Mutating an antibody Fv against a Carnobacteriaceae post-transcriptional regulator

The binder covers a largely helical surface of a post-transcriptional regulator from Carnobacteriaceae, where aromatic and aliphatic side chains mix with polar groups and neighboring loops expose their backbone. The target sequence may represent one domain of the protein. All structures and outcomes here come from prediction rather than measurement, and real binding may differ.

Target: MVLEEWFQLKAKQFHRLGYDQVTSTDIASFFFEFAWKRKTPNFYTEQVNAIVRLTPNQYFDFRTMQIQTNQSTTLEDIDFSELF

Starting Fv: VH: QVQLQQSDAELVKPGASVKISCKASGYTSTNDTMHWAKQKPEQGLEWIGYIVPQFGFKKYNEKFKGKATLTADKSSSTAYMQLNSLTSEDSAVYFCKRLYFSHWGQGTTLTVSS VL: DIQMTQSPASLSVSVGETVTITCRASENIGNNLAWYQQKQGKSPQLLVYAVSKLADGVPSRFSGSGSGTQYSLKINSLQSEDFGSYYCQHYLFSPYTFGGGTRLEIK

Folding the sequences together gives this model.
Amino acid sequence: MVLEEWFQLKAKQFHRLGYDQVTSTDIASFFFEFAWKRKTPNFYTEQVNAIVRLTPNQYFDFRTMQIQTNQSTTLEDIDFSELF
Amino acid sequence: QVQLQQSDAELVKPGASVKISCKASGYTSTNDTMHWAKQKPEQGLEWIGYIVPQFGFKKYNEKFKGKATLTADKSSSTAYMQLNSLTSEDSAVYFCKRLYFSHWGQGTTLTVSS
Amino acid sequence: DIQMTQSPASLSVSVGETVTITCRASENIGNNLAWYQQKQGKSPQLLVYAVSKLADGVPSRFSGSGSGTQYSLKINSLQSEDFGSYYCQHYLFSPYTFGGGTRLEIK
């Protein structure tokens, strides 16, 4: 799968930055369970760009922000455009 | 609006495998992720996993790794769950459901008996 | 993994009574909580999402509340069609575990 290779590359980048416990499955889950929970971008280039731009801060802050704000987590409440 | 039609009930012997289908119709979803759940009589619901058909990405509850295999056929809008090495503990009703939680498939009853 | 503890396991009540069903999450799930109703022999159906938002067509006698790790479903003035089983489920991140269920029976 083409995106699977991009997830693997991002996980390796996280490992080089000291986040050894973040797997390619964790990266994929971030996208399919949070960033793209409502809708996946229509174009491959947008999908790849989102993966390439993901930083450790963004990865960890999203989960914390969702819990700490106690806001509704309906699919309509997630807005990733400002984070990527 | 979205309808999920599952395959018919199955009666199988221990050690066999079964493949349950879930066909989506009536609406093109913005998110095609398909979830699966198991319900035994007198017991609650267990989340099995999901598949993202567009990308073939699958995520499993650890309890079901090795037991369940999720696949999908995008051209027919059908998701599949294969259950292997069946035992009586696998006798249950199995449901598919869309990401939005509103509509479930009608359920597929699996009976594993000698 | 986040565990959901639901109570009570069963209730025997009369039409017109008010019932409260609770779910406790093993960790903070925020608003990522849904309730389902399942009538005998049928598929579960969404009742409440985001803790307190009623799904389309659900009567106002149903209400959900809670935050953090403690959540409740309340049914005011119970009707005969409300008997069945109720389940909570969190959807913060996988595995998306369910509560053990509550069977609501006619007294």

Numbering is sequential along each chain, not by an antibody scheme. Each trial mutates the running best, initially the starting Fv, and is compared with it.

Trial 1. Heavy-chain Tyr100→Trp with light-chain Ser94→Pro gives a large predicted loss. Tyr100, in CDR-H3, rests against target Leu75, while Ser94, in CDR-L3, hydrogen-bonds to target Glu33 through both side chain and backbone. The variant has no reliable pose. Proline has neither a hydroxyl nor a backbone NH to offer a carboxylate, which is a plausible cause, though the bulkier tryptophan may also contribute.

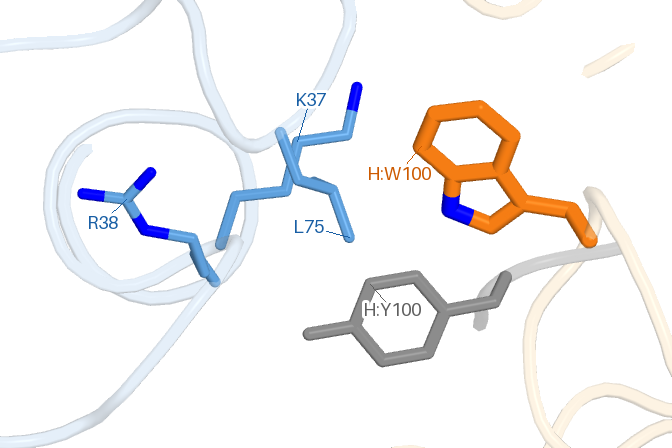
Heavy-chain Tyr100→Trp on the earlier pose near target Lys37, Arg38 and Leu75, with the old side chain gray, the new one orange and target residues blue. These views use one predicted model apiece and draw its polar contacts as dashes; a bond that most other predictions lack is treated as absent in the text.

Trial 2. Light-chain Ser94→Asp is predicted to be severely damaging. The model can no longer place the binder with confidence. Aspartate replaces a hydroxyl donor with a negative charge beside target Glu33, so lost hydrogen bonding and repulsion are likely explanations.

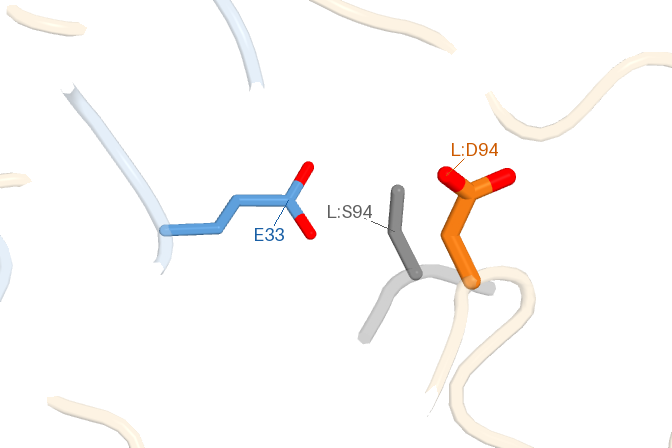
Light-chain Ser94→Asp on the earlier pose beside target Glu33.

Trial 3. Heavy-chain Phe57→Glu and Tyr100→Leu together bring a large predicted loss. Phe57, in CDR-H2, lies across target Thr25, Ala28 and Phe32, a mostly nonpolar helical patch that should suit a carboxylate poorly. Leucine could in principle keep Tyr100's contact with target Leu75, but no dependable pose emerges, and the two effects cannot be separated.

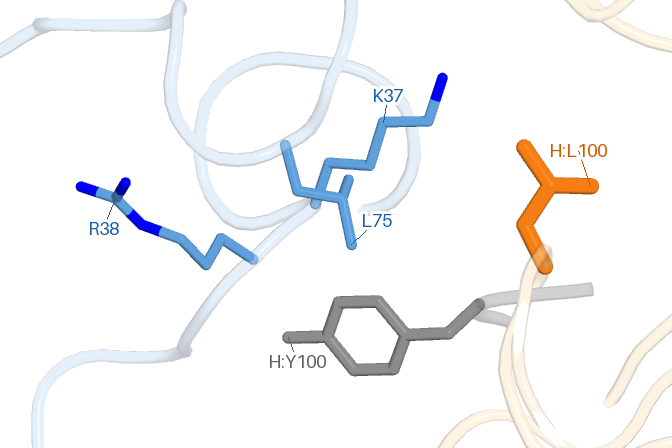
Heavy-chain Tyr100→Leu on the earlier pose near target Lys37, Arg38 and Leu75.

Trial 4. Heavy-chain Gln54→Asn is predicted to be tolerated, with essentially no change. This CDR-H2 glutamine only grazes target Gln47, and the shorter amide makes no consistent contact, so little seems to be at stake. The running best keeps glutamine.

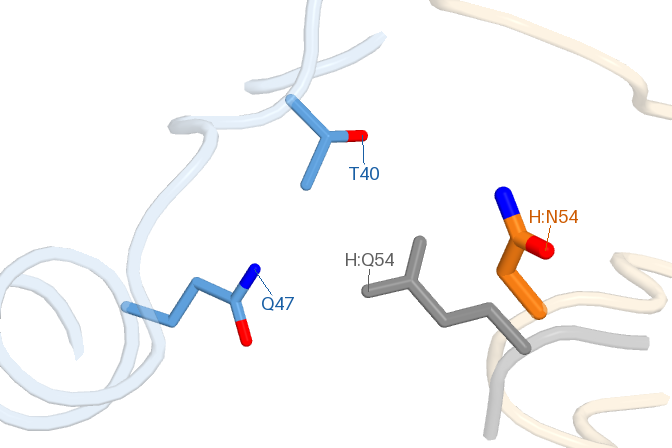
Heavy-chain Gln54→Asn near target Thr40 and Gln47.

Trial 5. With light-chain Tyr96→His, the result is a predicted loss. Tyr96, in CDR-L3, makes only marginal contact with target Glu33, yet the variant's pose is uncertain. So light a contact hardly explains this, although the shorter histidine may support the loop less well.

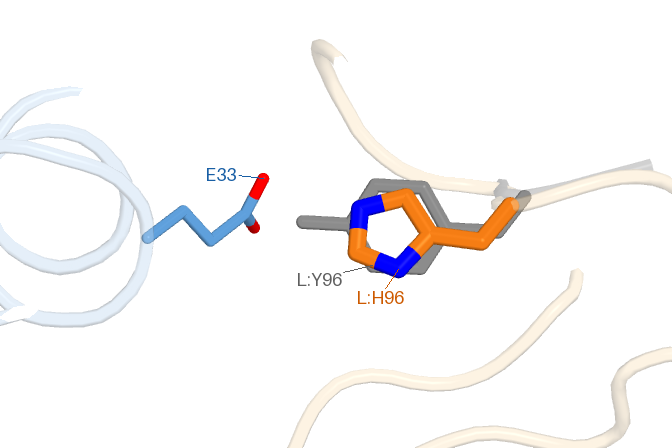
Light-chain Tyr96→His beside target Glu33.

Trial 6. Light-chain Asn32→Tyr is predicted to be damaging. The CDR-L1 asparagine just brushes target Gln66, and with tyrosine no convincing placement is found. The ring may be too large for this spot, but the contacts do not establish that.

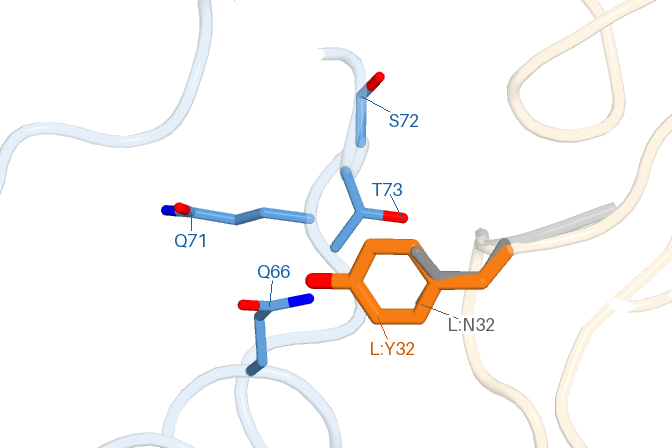
Light-chain Asn32→Tyr on the earlier pose near target Gln66, Gln71, Ser72 and Thr73.

Trial 7. A predicted loss follows light-chain Leu92→Tyr. Leu92, in CDR-L3, makes an aliphatic contact with target Ile67, whereas tyrosine finds no lasting partner. The binder shifts, and heavy-chain Asn31 loses its hydrogen bond to the target Lys37 backbone. The longer, rigid ring apparently cannot take over leucine's fit.

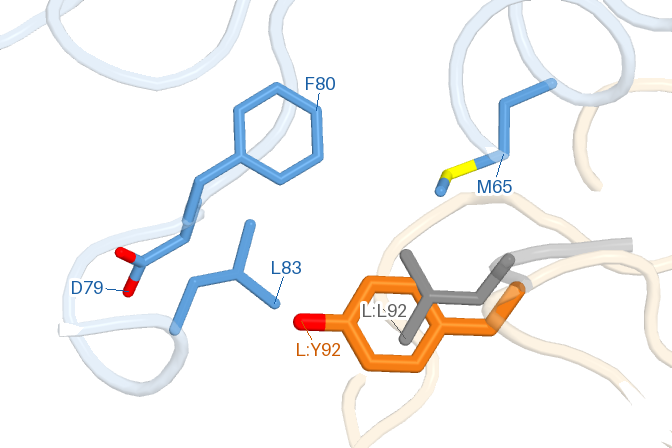
Light-chain Leu92→Tyr, with the old binder laid onto the new pose, near target Met65, Asp79, Phe80 and Leu83.

Trial 8. Heavy-chain Leu99→Asp with light-chain Phe93→Trp gives a predicted gain. In CDR-L3, Phe93 lies against target Phe34 and Arg63; tryptophan keeps Arg63 and trades Phe34 for Ser29, Glu33 and Phe62. In CDR-H3, Leu99 skims target Lys37 and Leu75, and aspartate skims only Lys37. The broader indole and an acid near a lysine could each help, and neither is tested alone. Although heavy-chain Asn31 loses its bond to the target Lys37 backbone, both mutations enter the running best.

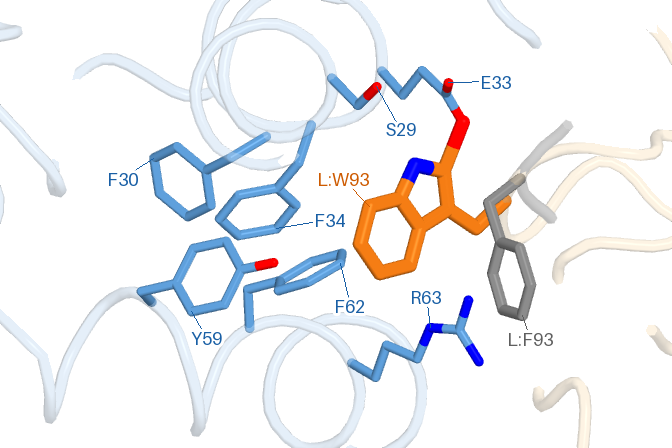
Light-chain Phe93→Trp among target Ser29, Glu33, Phe34, Phe62 and Arg63.

Trial 9. Heavy-chain Tyr100→Lys with light-chain Gly30→Ser is predicted to be damaging. In the running best, Tyr100 now hydrogen-bonds to the backbone of target Lys37 and Arg38 and contacts both residues and Leu75. Lysine keeps none of this, perhaps because it brings positive charge to a basic loop. In CDR-L1, serine adds hydrogen bonds to the backbone of target Gln66 and Ile67, where glycine only grazes Ile67. However, the pose moves and light-chain Tyr91 loses its backbone bond to target Lys37, so new bonds alone do not ensure a better design.

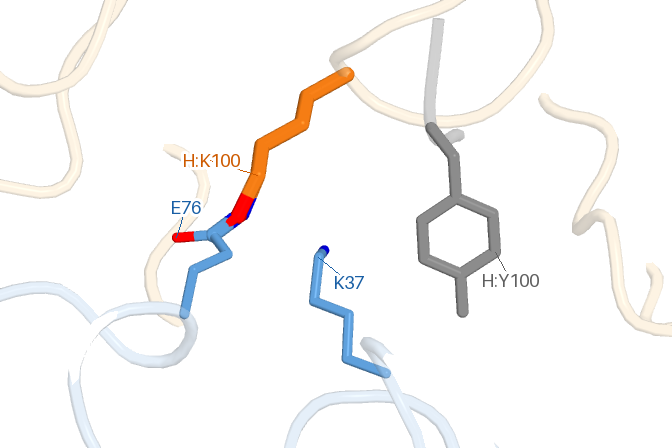
Heavy-chain Tyr100→Lys, with the old binder laid onto the new pose, near target Lys37 and Glu76.

Trial 10. Pairing heavy-chain Tyr100→Arg with light-chain Asn28→Lys yields a large predicted loss. The complex is no longer reliably placed. Arginine again puts positive charge where tyrosine meets target Lys37 and Arg38, while lysine replaces a neutral CDR-L1 residue lying against hydrophobic target Ile67. Either charge could be unwelcome.

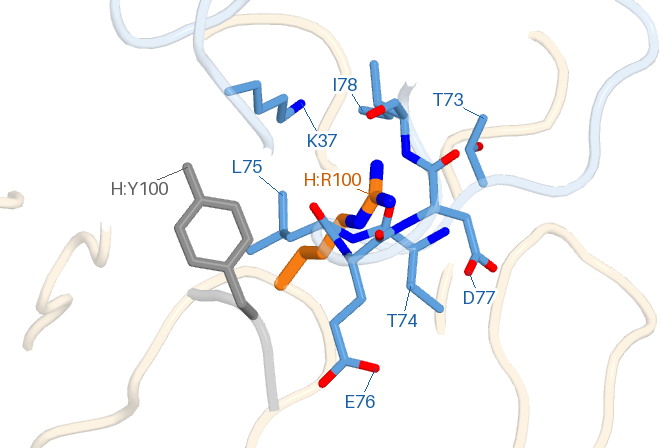
Heavy-chain Tyr100→Arg on the earlier pose near target Lys37 and the stretch from Thr73 to Ile78.

Trial 11. Heavy-chain Tyr50→Asp plus Tyr100→Trp is predicted to be strongly damaging. Tyr50, in CDR-H2, lies against target Glu33 and hydrogen-bonds to it, so aspartate exchanges a donor for a probably repulsive charge. Tryptophan lacks Tyr100's hydroxyl and may crowd the target Lys37 loop. No trustworthy pose remains to distinguish these effects.

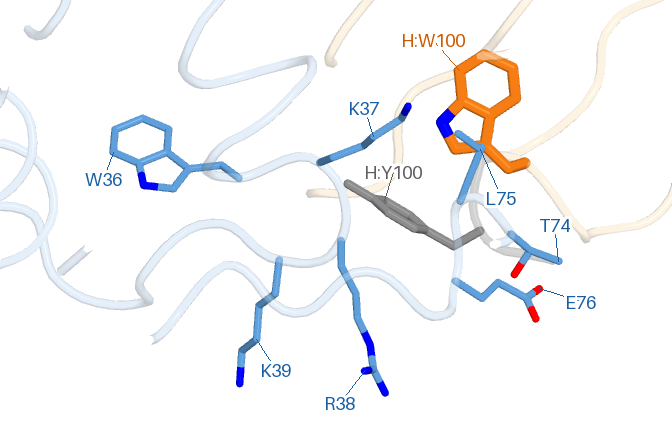
Heavy-chain Tyr100→Trp on the earlier pose near target Trp36, Lys37, Arg38 and Leu75.

Trial 12. Heavy-chain Phe57→Leu with light-chain Tyr49→Lys produces a large predicted loss. The pose is uncertain. Leucine stays hydrophobic but offers less surface than the ring covering target Thr25, Ala28 and Phe32. Framework Tyr49 has no regular target contact, which makes position 57 the more obvious suspect, though an indirect effect of the lysine remains possible.

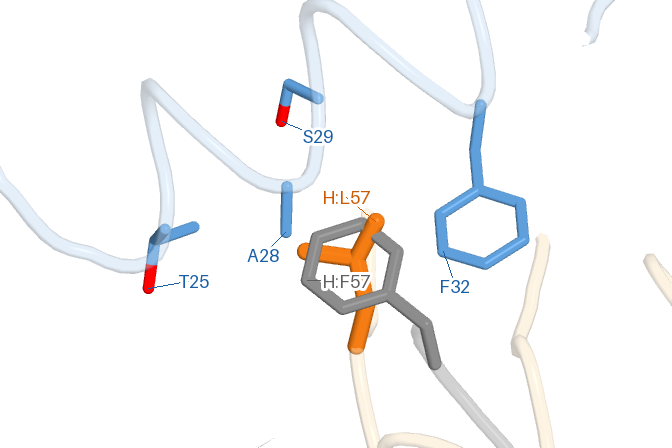
Heavy-chain Phe57→Leu beside target Thr25, Ala28, Ser29 and Phe32.

Trial 13. Light-chain Tyr91→Leu and Leu92→Asp are together predicted to be severely damaging. In CDR-L3, Tyr91 contacts target Leu75 and bonds through its backbone to target Lys37, while Leu92 meets target Gln66 and Ile67. The variant cannot be placed with confidence. Shrinking the ring and charging its neighbor plausibly undermine nonpolar contact along this loop.

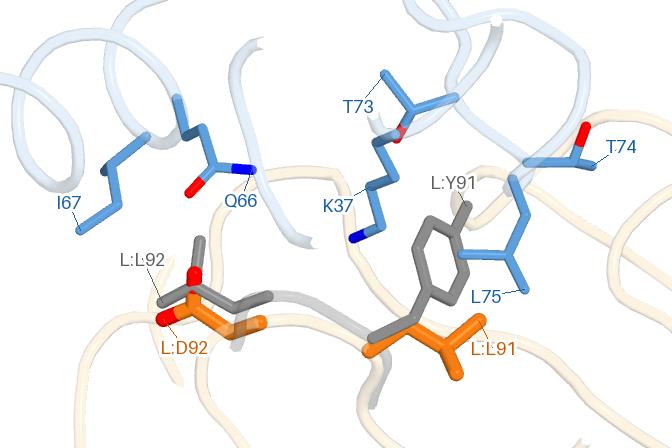
Light-chain Tyr91→Leu and Leu92→Asp on the earlier pose near target Lys37, Gln66, Ile67 and Leu75.

Trial 14. Heavy-chain Thr30→Asn is predicted to be advantageous. The CDR-H1 threonine has no consistent target contact, whereas asparagine settles against target Thr40 and hydrogen-bonds to its backbone and to target Asn42. The pose adjusts, and heavy-chain Asn31 gains a bond to the target Trp36 backbone. An amide reaches farther than threonine's hydroxyl and can both donate and accept, which probably suits this exposed loop. Asn30 joins the running best.

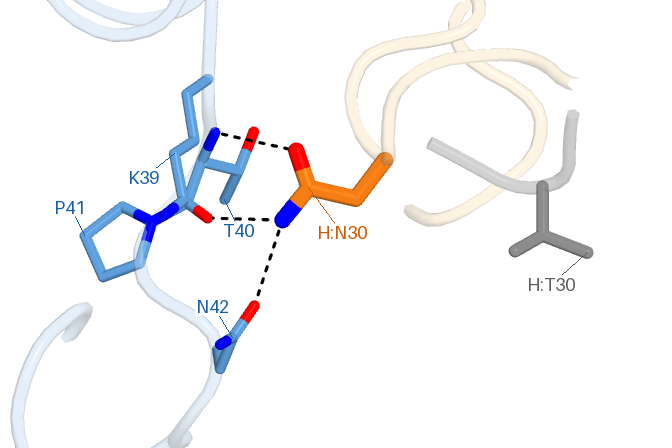
Heavy-chain Thr30→Asn, with the old binder laid onto the new pose, beside target Lys39, Thr40, Pro41 and Asn42.

Trial 15. Heavy-chain Val52→Phe brings a large predicted loss. Val52, in CDR-H2, sits against target Phe32, which heavy-chain Phe55 and Phe57 also contact. With phenylalanine there is no reliable pose, suggesting that this cluster lacks room for another ring.

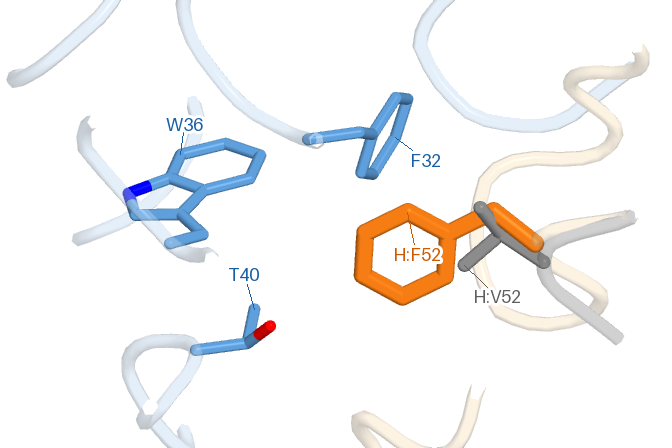
Heavy-chain Val52→Phe near target Phe32, Trp36 and Thr40.

Trial 16. For heavy-chain Tyr100→Asp with Ser102→Gly, the outcome is a predicted gain. By now Tyr100 contacts only target Lys37, with a hydrogen bond to its backbone. Neither new CDR-H3 residue holds a steady target contact, nor does the original Ser102. Elsewhere, heavy-chain Phe57 gains contact with target Ser29, and heavy-chain Asn31 loses its bond to target Trp36. These contacts do not readily explain the gain; an acid near the basic loop or a more flexible backbone might. Both mutations are carried forward.

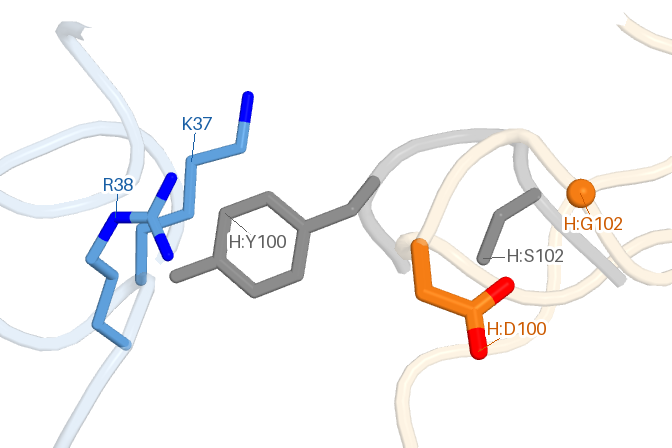
Heavy-chain Tyr100→Asp and Ser102→Gly near target Lys37 and Arg38.

Trial 17. Light-chain Tyr49→Ile is predicted to be neutral. Neither residue at this framework position engages the target consistently, so the ring seems dispensable, at least when replaced by another hydrophobic group. The running best retains tyrosine.

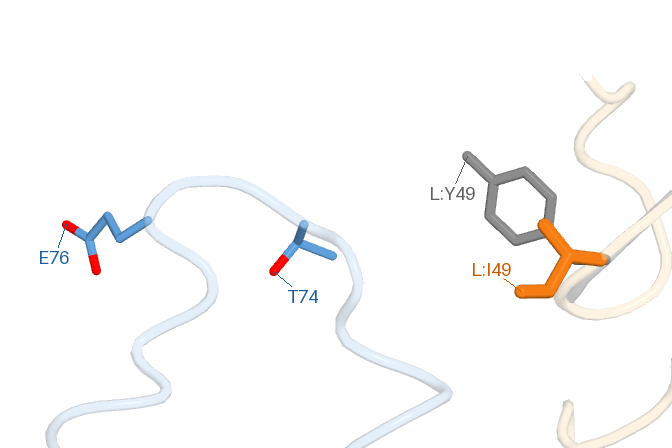
Light-chain Tyr49→Ile near target Thr74 and Glu76.

Trial 18. Heavy-chain Asn31→Ser with Pro53→Ile gives a predicted loss. In the running best, CDR-H1 Asn31 again hydrogen-bonds to the target Lys37 backbone, but the shorter serine only grazes Lys37 and Arg38. Position 53 has no steady contact either way, though removing proline could loosen CDR-H2. Heavy-chain Phe57 loses target Met1, while light-chain Asn31 picks up target Gln71. Either mutation could account for the result.

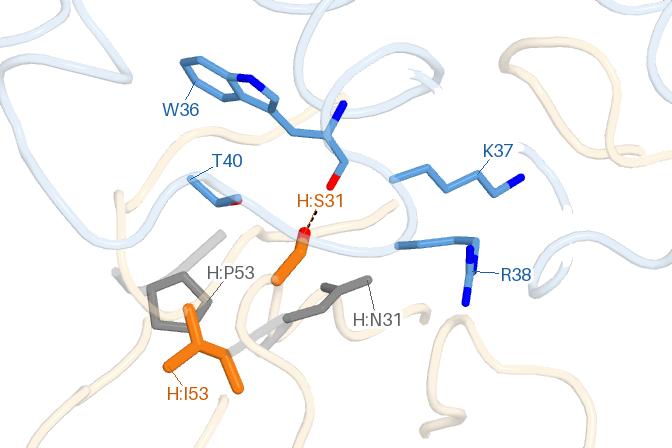
Heavy-chain Asn31→Ser and Pro53→Ile near target Trp36, Lys37, Arg38 and Thr40.

The overall best is the design from trial 16, with heavy-chain Thr30→Asn, Leu99→Asp, Tyr100→Asp and Ser102→Gly and light-chain Phe93→Trp. It shows a large predicted gain over the start, and its interface is modelled with confidence.

Final Fv: VH: QVQLQQSDAELVKPGASVKISCKASGYTSNNDTMHWAKQKPEQGLEWIGYIVPQFGFKKYNEKFKGKATLTADKSSSTAYMQLNSLTSEDSAVYFCKRDDFGHWGQGTTLTVSS VL: DIQMTQSPASLSVSVGETVTITCRASENIGNNLAWYQQKQGKSPQLLVYAVSKLADGVPSRFSGSGSGTQYSLKINSLQSEDFGSYYCQHYLWSPYTFGGGTRLEIK

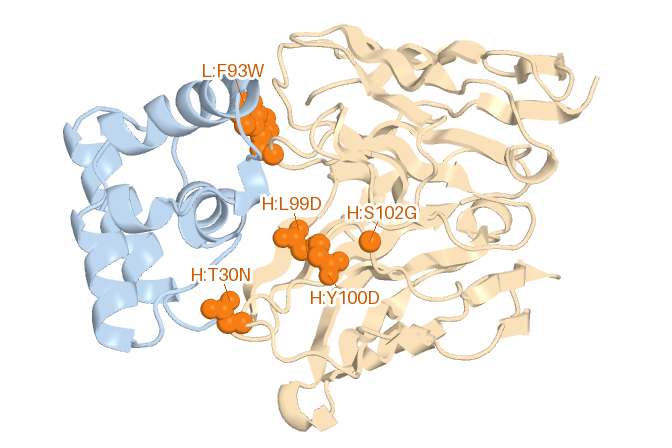
The whole final complex, with the target pale blue, the binder pale orange and side chains that differ from the start as orange spheres.

The predictions favor a binder that surrounds target Glu33 with hydrogen-bond donors and positive charge: heavy-chain Tyr50, light-chain Ser94 and Tyr96, and heavy-chain Lys59, which forms a salt bridge. Next door, target Phe32 takes a compact heavy-chain Val52 and the rings of heavy-chain Phe55 and Phe57, which extend onto the target's N-terminus and the helix bearing Thr25 and Ala28.

At the edges, the predictions favor amides at heavy-chain 30 and 31 for the backbone of target Thr40 and Lys37, a broad aromatic at light-chain 93 against target Phe62 and Arg63, and leucine at light-chain 92 beside target Gln66. Acids at heavy-chain 99 and 100 also appear in improved designs, though only alongside other mutations and with little direct contact.

The predictions disfavor acids facing target Glu33, larger rings at heavy-chain 52 or light-chain 32 and 92, and histidine at light-chain 96. On the weaker evidence of paired mutations, they also argue against removing the ring of heavy-chain Phe57 or placing tryptophan, leucine or positive charge at heavy-chain 100.